Design review of a minibinder against the DnaA helix-turn-helix protein

The target was the DnaA protein helix-turn-helix from Hyphomicrobiales.

Target sequence: MSDRHVSFDMVVHAVCAVSGRSRLEIFHDDKGPVELQQLRQLCWWLARKVTPLSFPVIGQLSRGRHHASVIHGVDKIEELRRVSPQFRQQTDAIMGTLLALERAGIHRLAESADPLATARRIMAAPEREATRVPVADIVAMSRLIVELLGEDDSPTPSPLSSQMEQSDAA

Starting binder sequence: SDLFASFTGADDPELSPEERREKKKQKVIEYSEDFVAAEGKGEAEERAMLKMFLYFAFVGEGLEAVLEEIERR

Predicted complex (target, then binder):
């Protein structure tokens, strides 16, 4: 459980998450519109940066695409990164997040002293700070958010508990 | 041409700044709930944490809105 590496599936999931597109759209057999082509190529670029997979294996995982297409796609992403500072920053953030998760197998052992201070640090420079936060701090922030603002932060007992206490007790 | 507009909330220009901020706040809460529900469940936990990391990196205003609400308490 704790000894993990970034998989191709995780790369695709990250790209699906930031794009709002499904895996089926990105890896449809047709080339599709330019946006989907670029997202597919982004998956390939990320896989080459954060996984040990070879170009032929990435092609196989991409609905049997030829590795020459993967190589070309990686080159296209490098060009986009060179000409667009925003795209470079966004793709660096995705890459950094995936690499941080590679180390996440022991994150639940870490103690976070001050998740609110960490959150304030992220807000000051989100693109720079979010991928540099120890995973333990993200875990602590998530638990705090759910505790204070999640579905269970109602001032009354849970709907089921309150409902049973009122109706069944009668 | 903006591949990530849906995620950052830039794809709906008709929302007011306050409506965008509220949606970003709710996304932070939702993704935090997804992570907590997935804790200890292997790949599901990793995917939920990845989504949350990505959201913080791309959409810091949502976290700010959450923290302001917490601090009012």
């Amino acid at each position: 459980m704790s000894d993990r590496h970034v998989s191709f599936d995780m790369v695709v999931h990250a790209v699906c998450a930031v794009s709002g597109r499904s895996r089926l759209e990105i890896f449809h057999d047709d080339k599709g519109p330019v946006e989907l082509q670029q997202l597919r190529q982004l998956c390939w670029w990320l896989a080459r940066k954060v996984t040990p997979l070879s170009f032929p294996v990435i092609g196989q995982l991409s609905r049997g695409r030829h590795h020459a297409s993967v190589i070309h796609g990686v080159d296209k992403i490098e060009e986009l990164r060179r000409v667009s500072p925003q795209f470079r920053q966004q793709t660096d953030a995705i890459m950094g997040t995936l690499l941080a998760l590679e180390r996440a197998g022991i994150h639940r052992l870490a103690e976070s002293a001050d998740p609110l201070a960490t959150a304030r640090r992220i807000m000051a420079a989100p693109e720079r700070e979010a991928t540099r936060v120890p995973v333990a701090d993200i875990v602590a922030m998530s638990r705090l958010i759910v505790e204070l603002l999640g579905e269970d932060d109602s001032p009354t007992p849970s709907p089921l508990s309150s409902q049973m206490e009122q109706s069944d007790a009668a | 041409s903006d591949l990530f507009a849906s995620f950052t909330g830039a794809d709906d220009p008709e929302l007011s700044p306050e409506e965008r901020r509220e949606k970003k706040k709710q996304k932070v809460i939702e993704y935090s709930e997804d992570f907590v529900a997935a804790e200890g469940k292997g790949e599901a936990e990793e995917r939920a944490m990845l989504k949350m990391f990505l959201y913080f990196a791309f959409v810091g205003e949502g976290l700010e809105a959450v923290l302001e609400e917490i601090e009012r308490r």

All structures and binding outcomes described here were predicted computationally, and none was measured.

The first mutant made the replacements S1Y/L3H in the starting binder, which served as the baseline, and predicted binding went down. In the binder's N-terminal loop, S1 had only grazed target E35, while L3 had rested against E35 and L39. The mutant could not be placed reliably on the target. A polar histidine may have been a poorer partner for L39 than leucine, but neither replacement was tested alone.

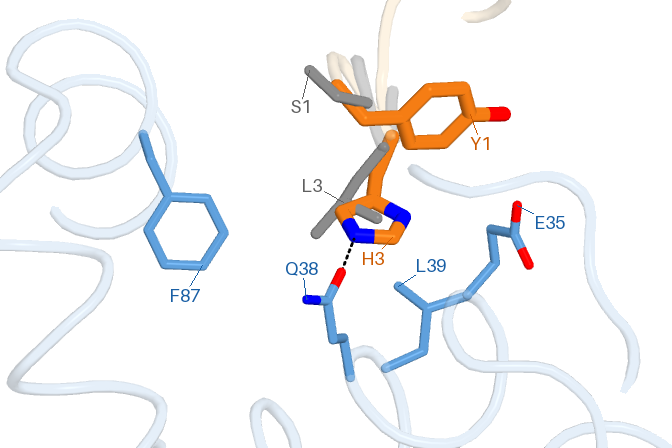
L3H and S1Y are shown near target E35, Q38, L39 and F87, with old side chains in gray, new ones in orange and target residues in blue. Only one of the repeated predictions is pictured each time, with dashes for its possible hydrogen bonds; the text counts only contacts that most of the models share.

When S6A/L63I was made, modelled binding fell. In the loop, A6 settled against target S19, which serine had only brushed. In helix 3, I63 kept leucine's contacts with target A119 and M123 but lost I122. Elsewhere, binder L50 gained target H13 and binder M52 lost target S142. Isoleucine's branch near the backbone may have fitted less well, although A6 could also have contributed.

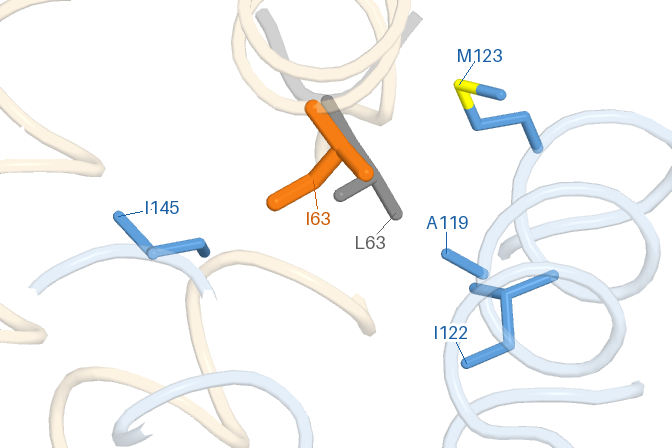
L63I is shown with target A119, I122, M123 and I145.

Against the baseline, L50Y lowered predicted affinity. L50, in helix 2, had sat among target M10, A14, T97, L98 and L101, a largely nonpolar pocket. No dependable arrangement emerged for the mutant, but the pocket probably had little room for a rigid ring and its hydroxyl.

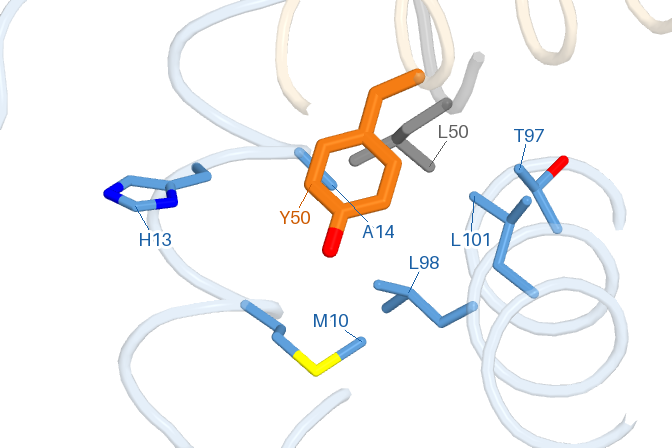
L50Y is shown among target M10, H13, A14, T97, L98 and L101.

For M52S/L67Q, predicted binding dropped sharply. M52 in helix 2 had touched target S142, and L67 in helix 3 had covered target A119, R120 and M123. Both replacements put polar groups where nonpolar side chains had been, plausibly weakening the packing of two helices at once. The mutant's position on the target was uncertain, and the two effects could not be separated.

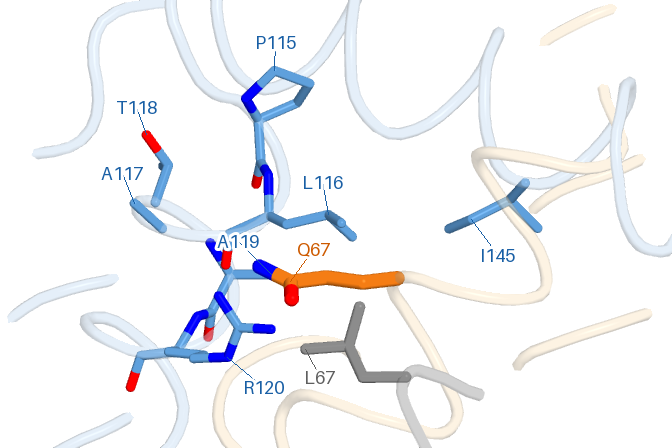
L67Q is overlaid on the earlier design's pose, near target L116, A119, R120 and I145.

Making L54V reduced the expected binding. From helix 2, L54 had bridged target A14 and V18 on one side and I94 and T97 on the other. Valine is also nonpolar but is one carbon shorter, which suggested that reach mattered here, although the mutant's own contacts were unresolved.

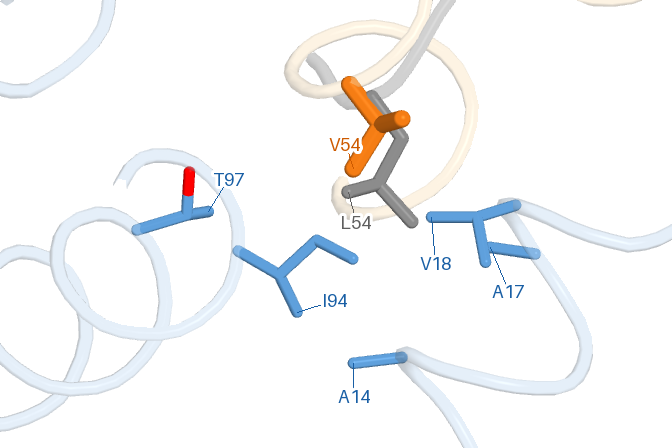
L54V is shown with target A14, A17, V18, I94 and T97.

Relative to the baseline, F7M weakened computed affinity. The ring of F7, in the N-terminal loop, had lain over target A17 and V18. The mutant had no well-defined placement. A flexible methionine may have covered this small nonpolar patch less effectively than a flat ring.

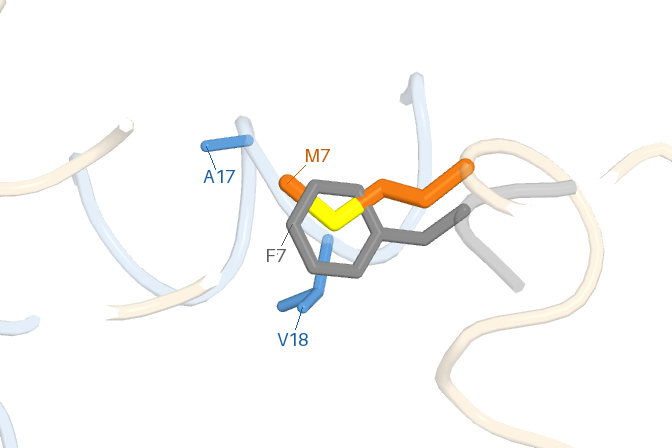
F7M is shown beside target A17 and V18.

With S6A/F35D/F53L, predicted binding fell steeply, and the modelled complex was unreliable. Binder S6 had only skimmed target S19 and G20, whereas F35 in helix 1 had met target V139 and S142, and F53 in helix 2 had met target T97 and I138. Placing a charged aspartate against V139 was a plausible cost, as was shrinking residue 53, but neither was isolated.

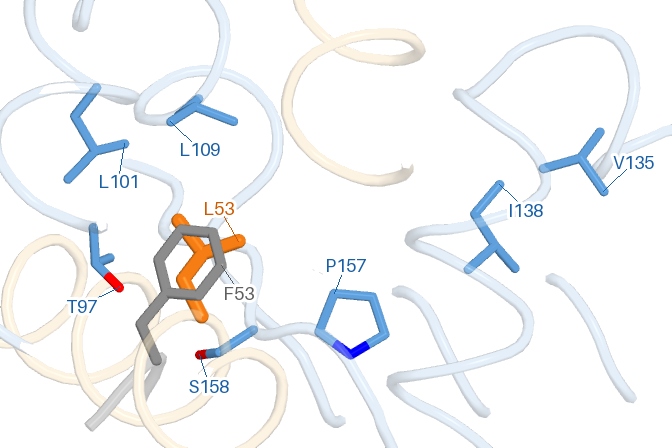
F53L is shown with target T97, L101, V135 and I138.

When F4L was introduced, modelled binding declined. F4 had reached from the loop into a pocket formed by target V18, L42, F87, Q90 and I94. Leucine would probably fill less of that space and would give up any aromatic pairing with F87, though the prediction was too uncertain to show where it went.

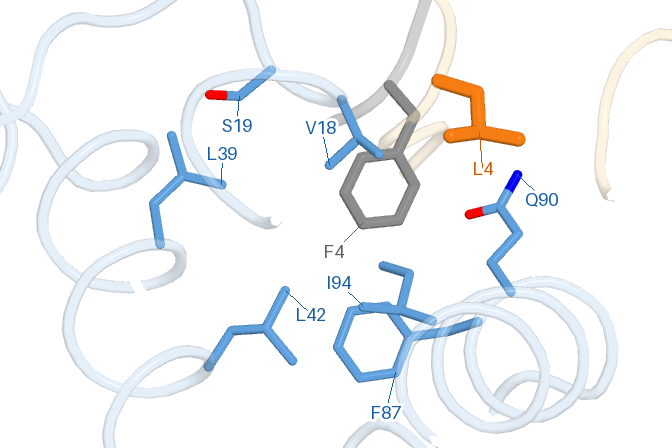
F4L is shown among target V18, L42, F87, Q90 and I94.

Compared with the baseline, S32L/M52S/F53M greatly lowered predicted affinity. The small S32 in helix 1 had fitted against target S142 and I145. Binder M52 had also met S142, and binder F53 had spanned target T97 and I138. Leucine may have crowded the site while the other replacements removed packing, but no trustworthy structure was available to check. Both mutants containing M52S fared very poorly, which cast suspicion on it without establishing it as the cause.

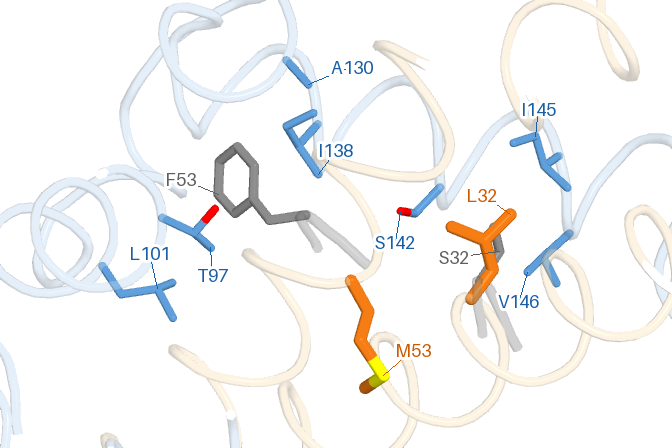
F53M and S32L are overlaid on the earlier design's pose, near target T97, I138, S142 and I145.

For F7L, predicted binding went down. L7 kept target V18 but lost A17. Nearby, binder D2 and the backbone of binder L3 gained hydrogen bonds to target Q90, L3 traded target L39 for L42, and binder F58 lost target I94. The new bonds apparently did not make up for the lost nonpolar coverage.

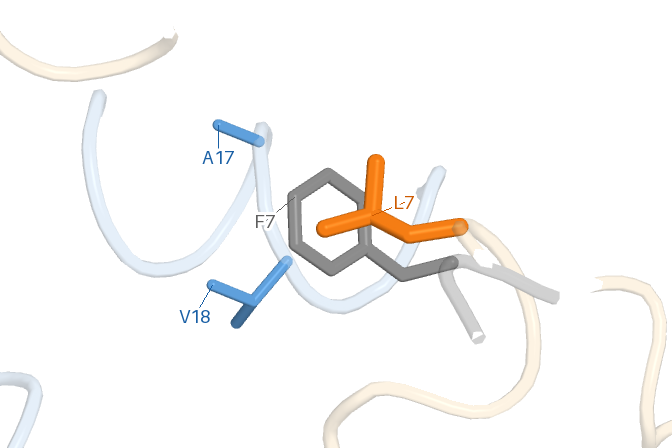
F7L is shown beside target A17 and V18.

Making F7W/E45T decreased modelled binding and left the binder's placement unclear. Tryptophan may have been too bulky for the patch at target A17 and V18, while threonine removed the charge with which E45, in helix 2, had formed a salt bridge to target R108. Either could have accounted for the decline.

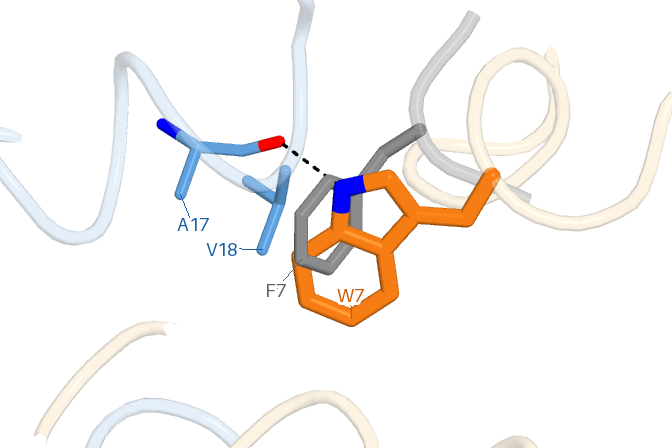
F7W is shown beside target A17 and V18.

With the starting binder still the baseline, F56I raised predicted affinity. F56, in helix 2, had pressed against target I138 and M141, whereas I56 made only glancing contact with target I122, P126, A130 and M141. These lighter contacts did not explain the gain, though a smaller side chain may have let the surrounding helices sit more comfortably. F56I was carried forward into the baseline.

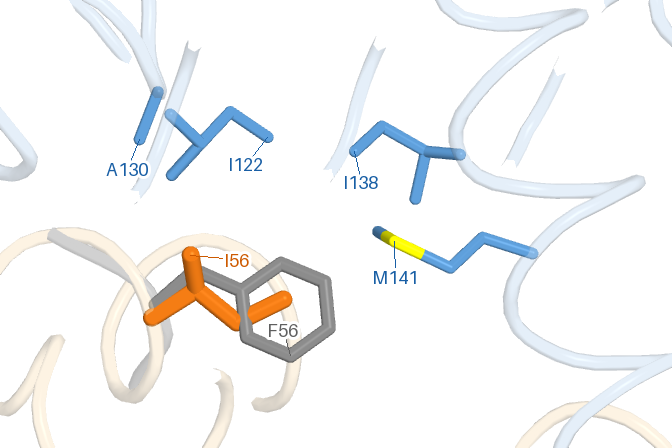
F56I is shown with target I122, A130, I138 and M141.

For F7L/R47E, predicted binding dropped far below the new baseline, with no reliable placement. Binder F7 had covered target A17 and V18, and R47 in helix 2 had leaned on target H13. F7L alone had done less harm on the earlier baseline, so exchanging a long, positive arginine for a shorter, negative glutamate probably added to the loss.

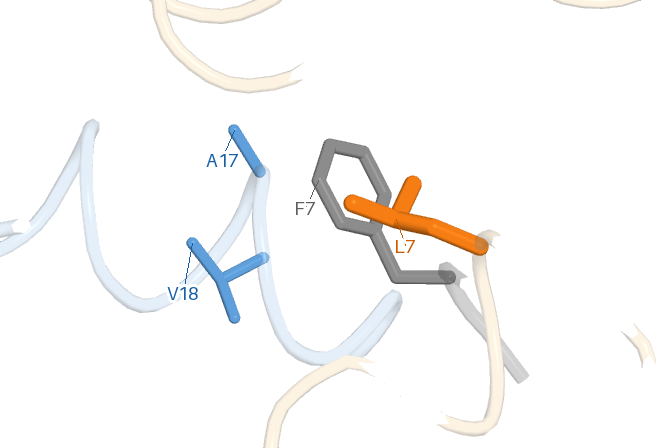
The F7L replacement of this mutant is shown with target A17 and V18.

When E45L/L54N was made, computed binding fell heavily, and the mutant's contacts could not be established. Binder E45 had no consistent target partner in this baseline, while binder L54 lay among target A14, V18, I94 and T97. A polar amide in that pocket was therefore the likelier cause, in keeping with the L54V result, although a cost from E45L could not be excluded.

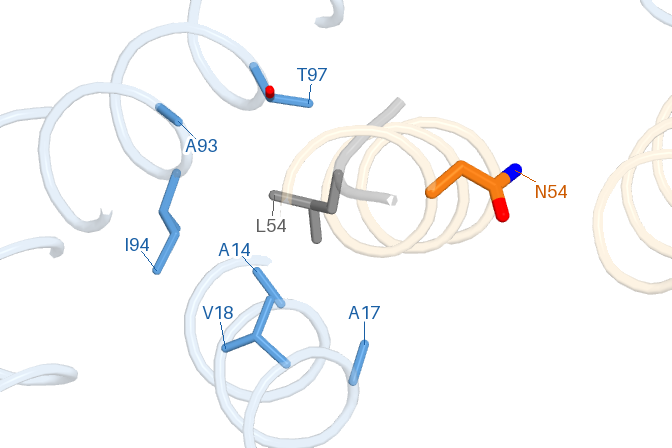
L54N is overlaid on the earlier design's pose, among target A14, V18, I94 and T97.

Against the baseline, E33K/G60P increased predicted affinity. In helix 1, E33 had touched target V146 and hydrogen-bonded to the backbone of target E151. K33 kept V146, and both contacted target G150 and bonded to its backbone. In helix 3, P60 rested on target P126, which glycine had hardly reached. Binder F53 also gained target A100, while binder K51 and M52 lost target A17 and S142, respectively. Lysine may have suited the acidic stretch beginning at target E151, and proline may have added nonpolar surface and rigidity, but their shares were unknown. Both joined F56I in the baseline.

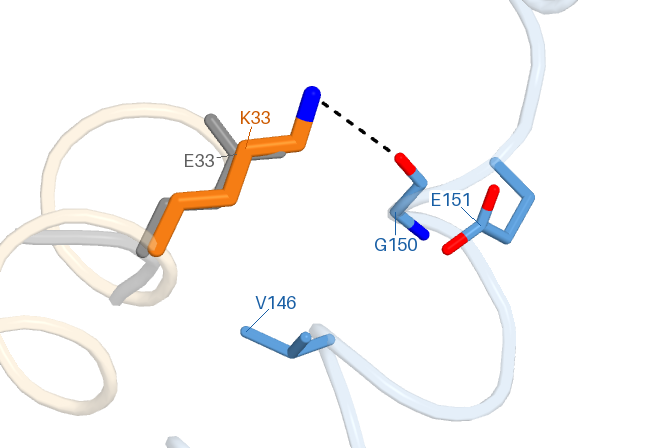
E33K is shown with target V146, G150 and E151.

With F35L/M49V/F53K, predicted binding went up. In helix 1, L35 kept the contacts with target V139 and S142. In helix 2, V49 kept target V135 and I138 but gave up V139. Binder K53 retained target T97 and I138, lost A100, reached A130 and V133, and hydrogen-bonded to the backbone of T131 and V133. Lysine's carbon chain apparently stood in for the ring while its amino group found backbone carbonyls, something the leucine and methionine tried there could not do.

The contacts of neighbouring residues shifted too. Binder V36 traded target V146 for S142, and binder E39 and K51 gained target V139 and A17, respectively. Binder R47 lost a hydrogen bond to target H13, and binder L50 lost contact with target M10. No single replacement could be credited, and all three were kept.

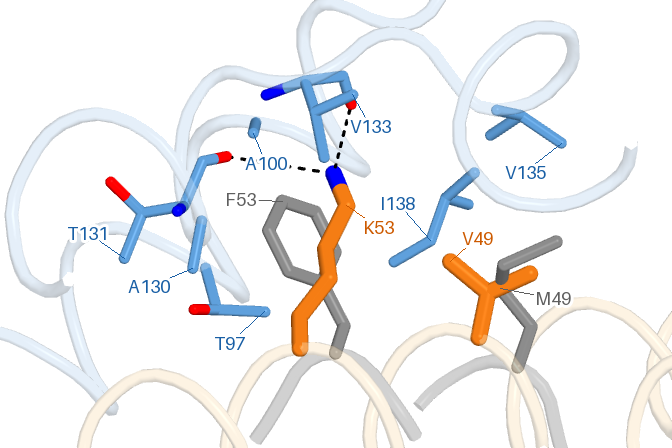
F53K and M49V are shown with target T97, A130, T131, V133, V135 and I138.

The best design overall carried E33K/F35L/M49V/F53K/F56I/G60P. It was predicted to bind far better than the starting binder, and its interface was modelled with confidence.

Final binder sequence: SDLFASFTGADDPELSPEERREKKKQKVIEYSKDLVAAEGKGEAEERAVLKMKLYIAFVPEGLEAVLEEIERR

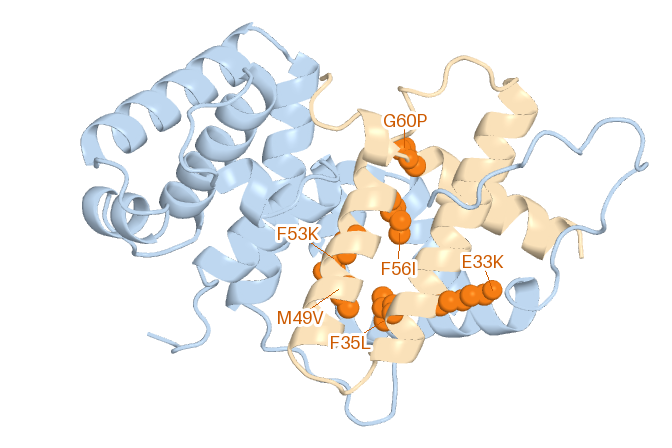
The whole final complex is shown with the target in pale blue, the binder in pale orange and the side chains that differ from the start as orange spheres.

Taken together, the predictions favored closely fitted nonpolar side chains on the target surface around A14, V18, I94 and T97. In the binder, that meant phenylalanine at 4 and 7 and leucine at 50 and 54, each supported by single replacements. Binder L63 and L67 covered target A119 and M123, and the small S32 sat against target S142 and I145, although these were changed only in combinations. Binder V66 and I70 against target L149, and the salt bridges from binder E39 and E71 to target R143 and R120, were part of the final interface but were never varied.

The predictions also favored isoleucine over phenylalanine at binder position 56. As groups, they favored lysine at 33 with proline at 60, and smaller nonpolar residues at 35 and 49 with lysine at 53, both lysines being long enough to pack on the target and bond to its backbone. They argued against enlarging binder residue 50, shortening 54 or removing the rings at 4 and 7. On the less direct evidence of combined replacements, they also disfavored acidic residues at 35 and 47, bulk at 32, and polar residues at 52, 54 and 67.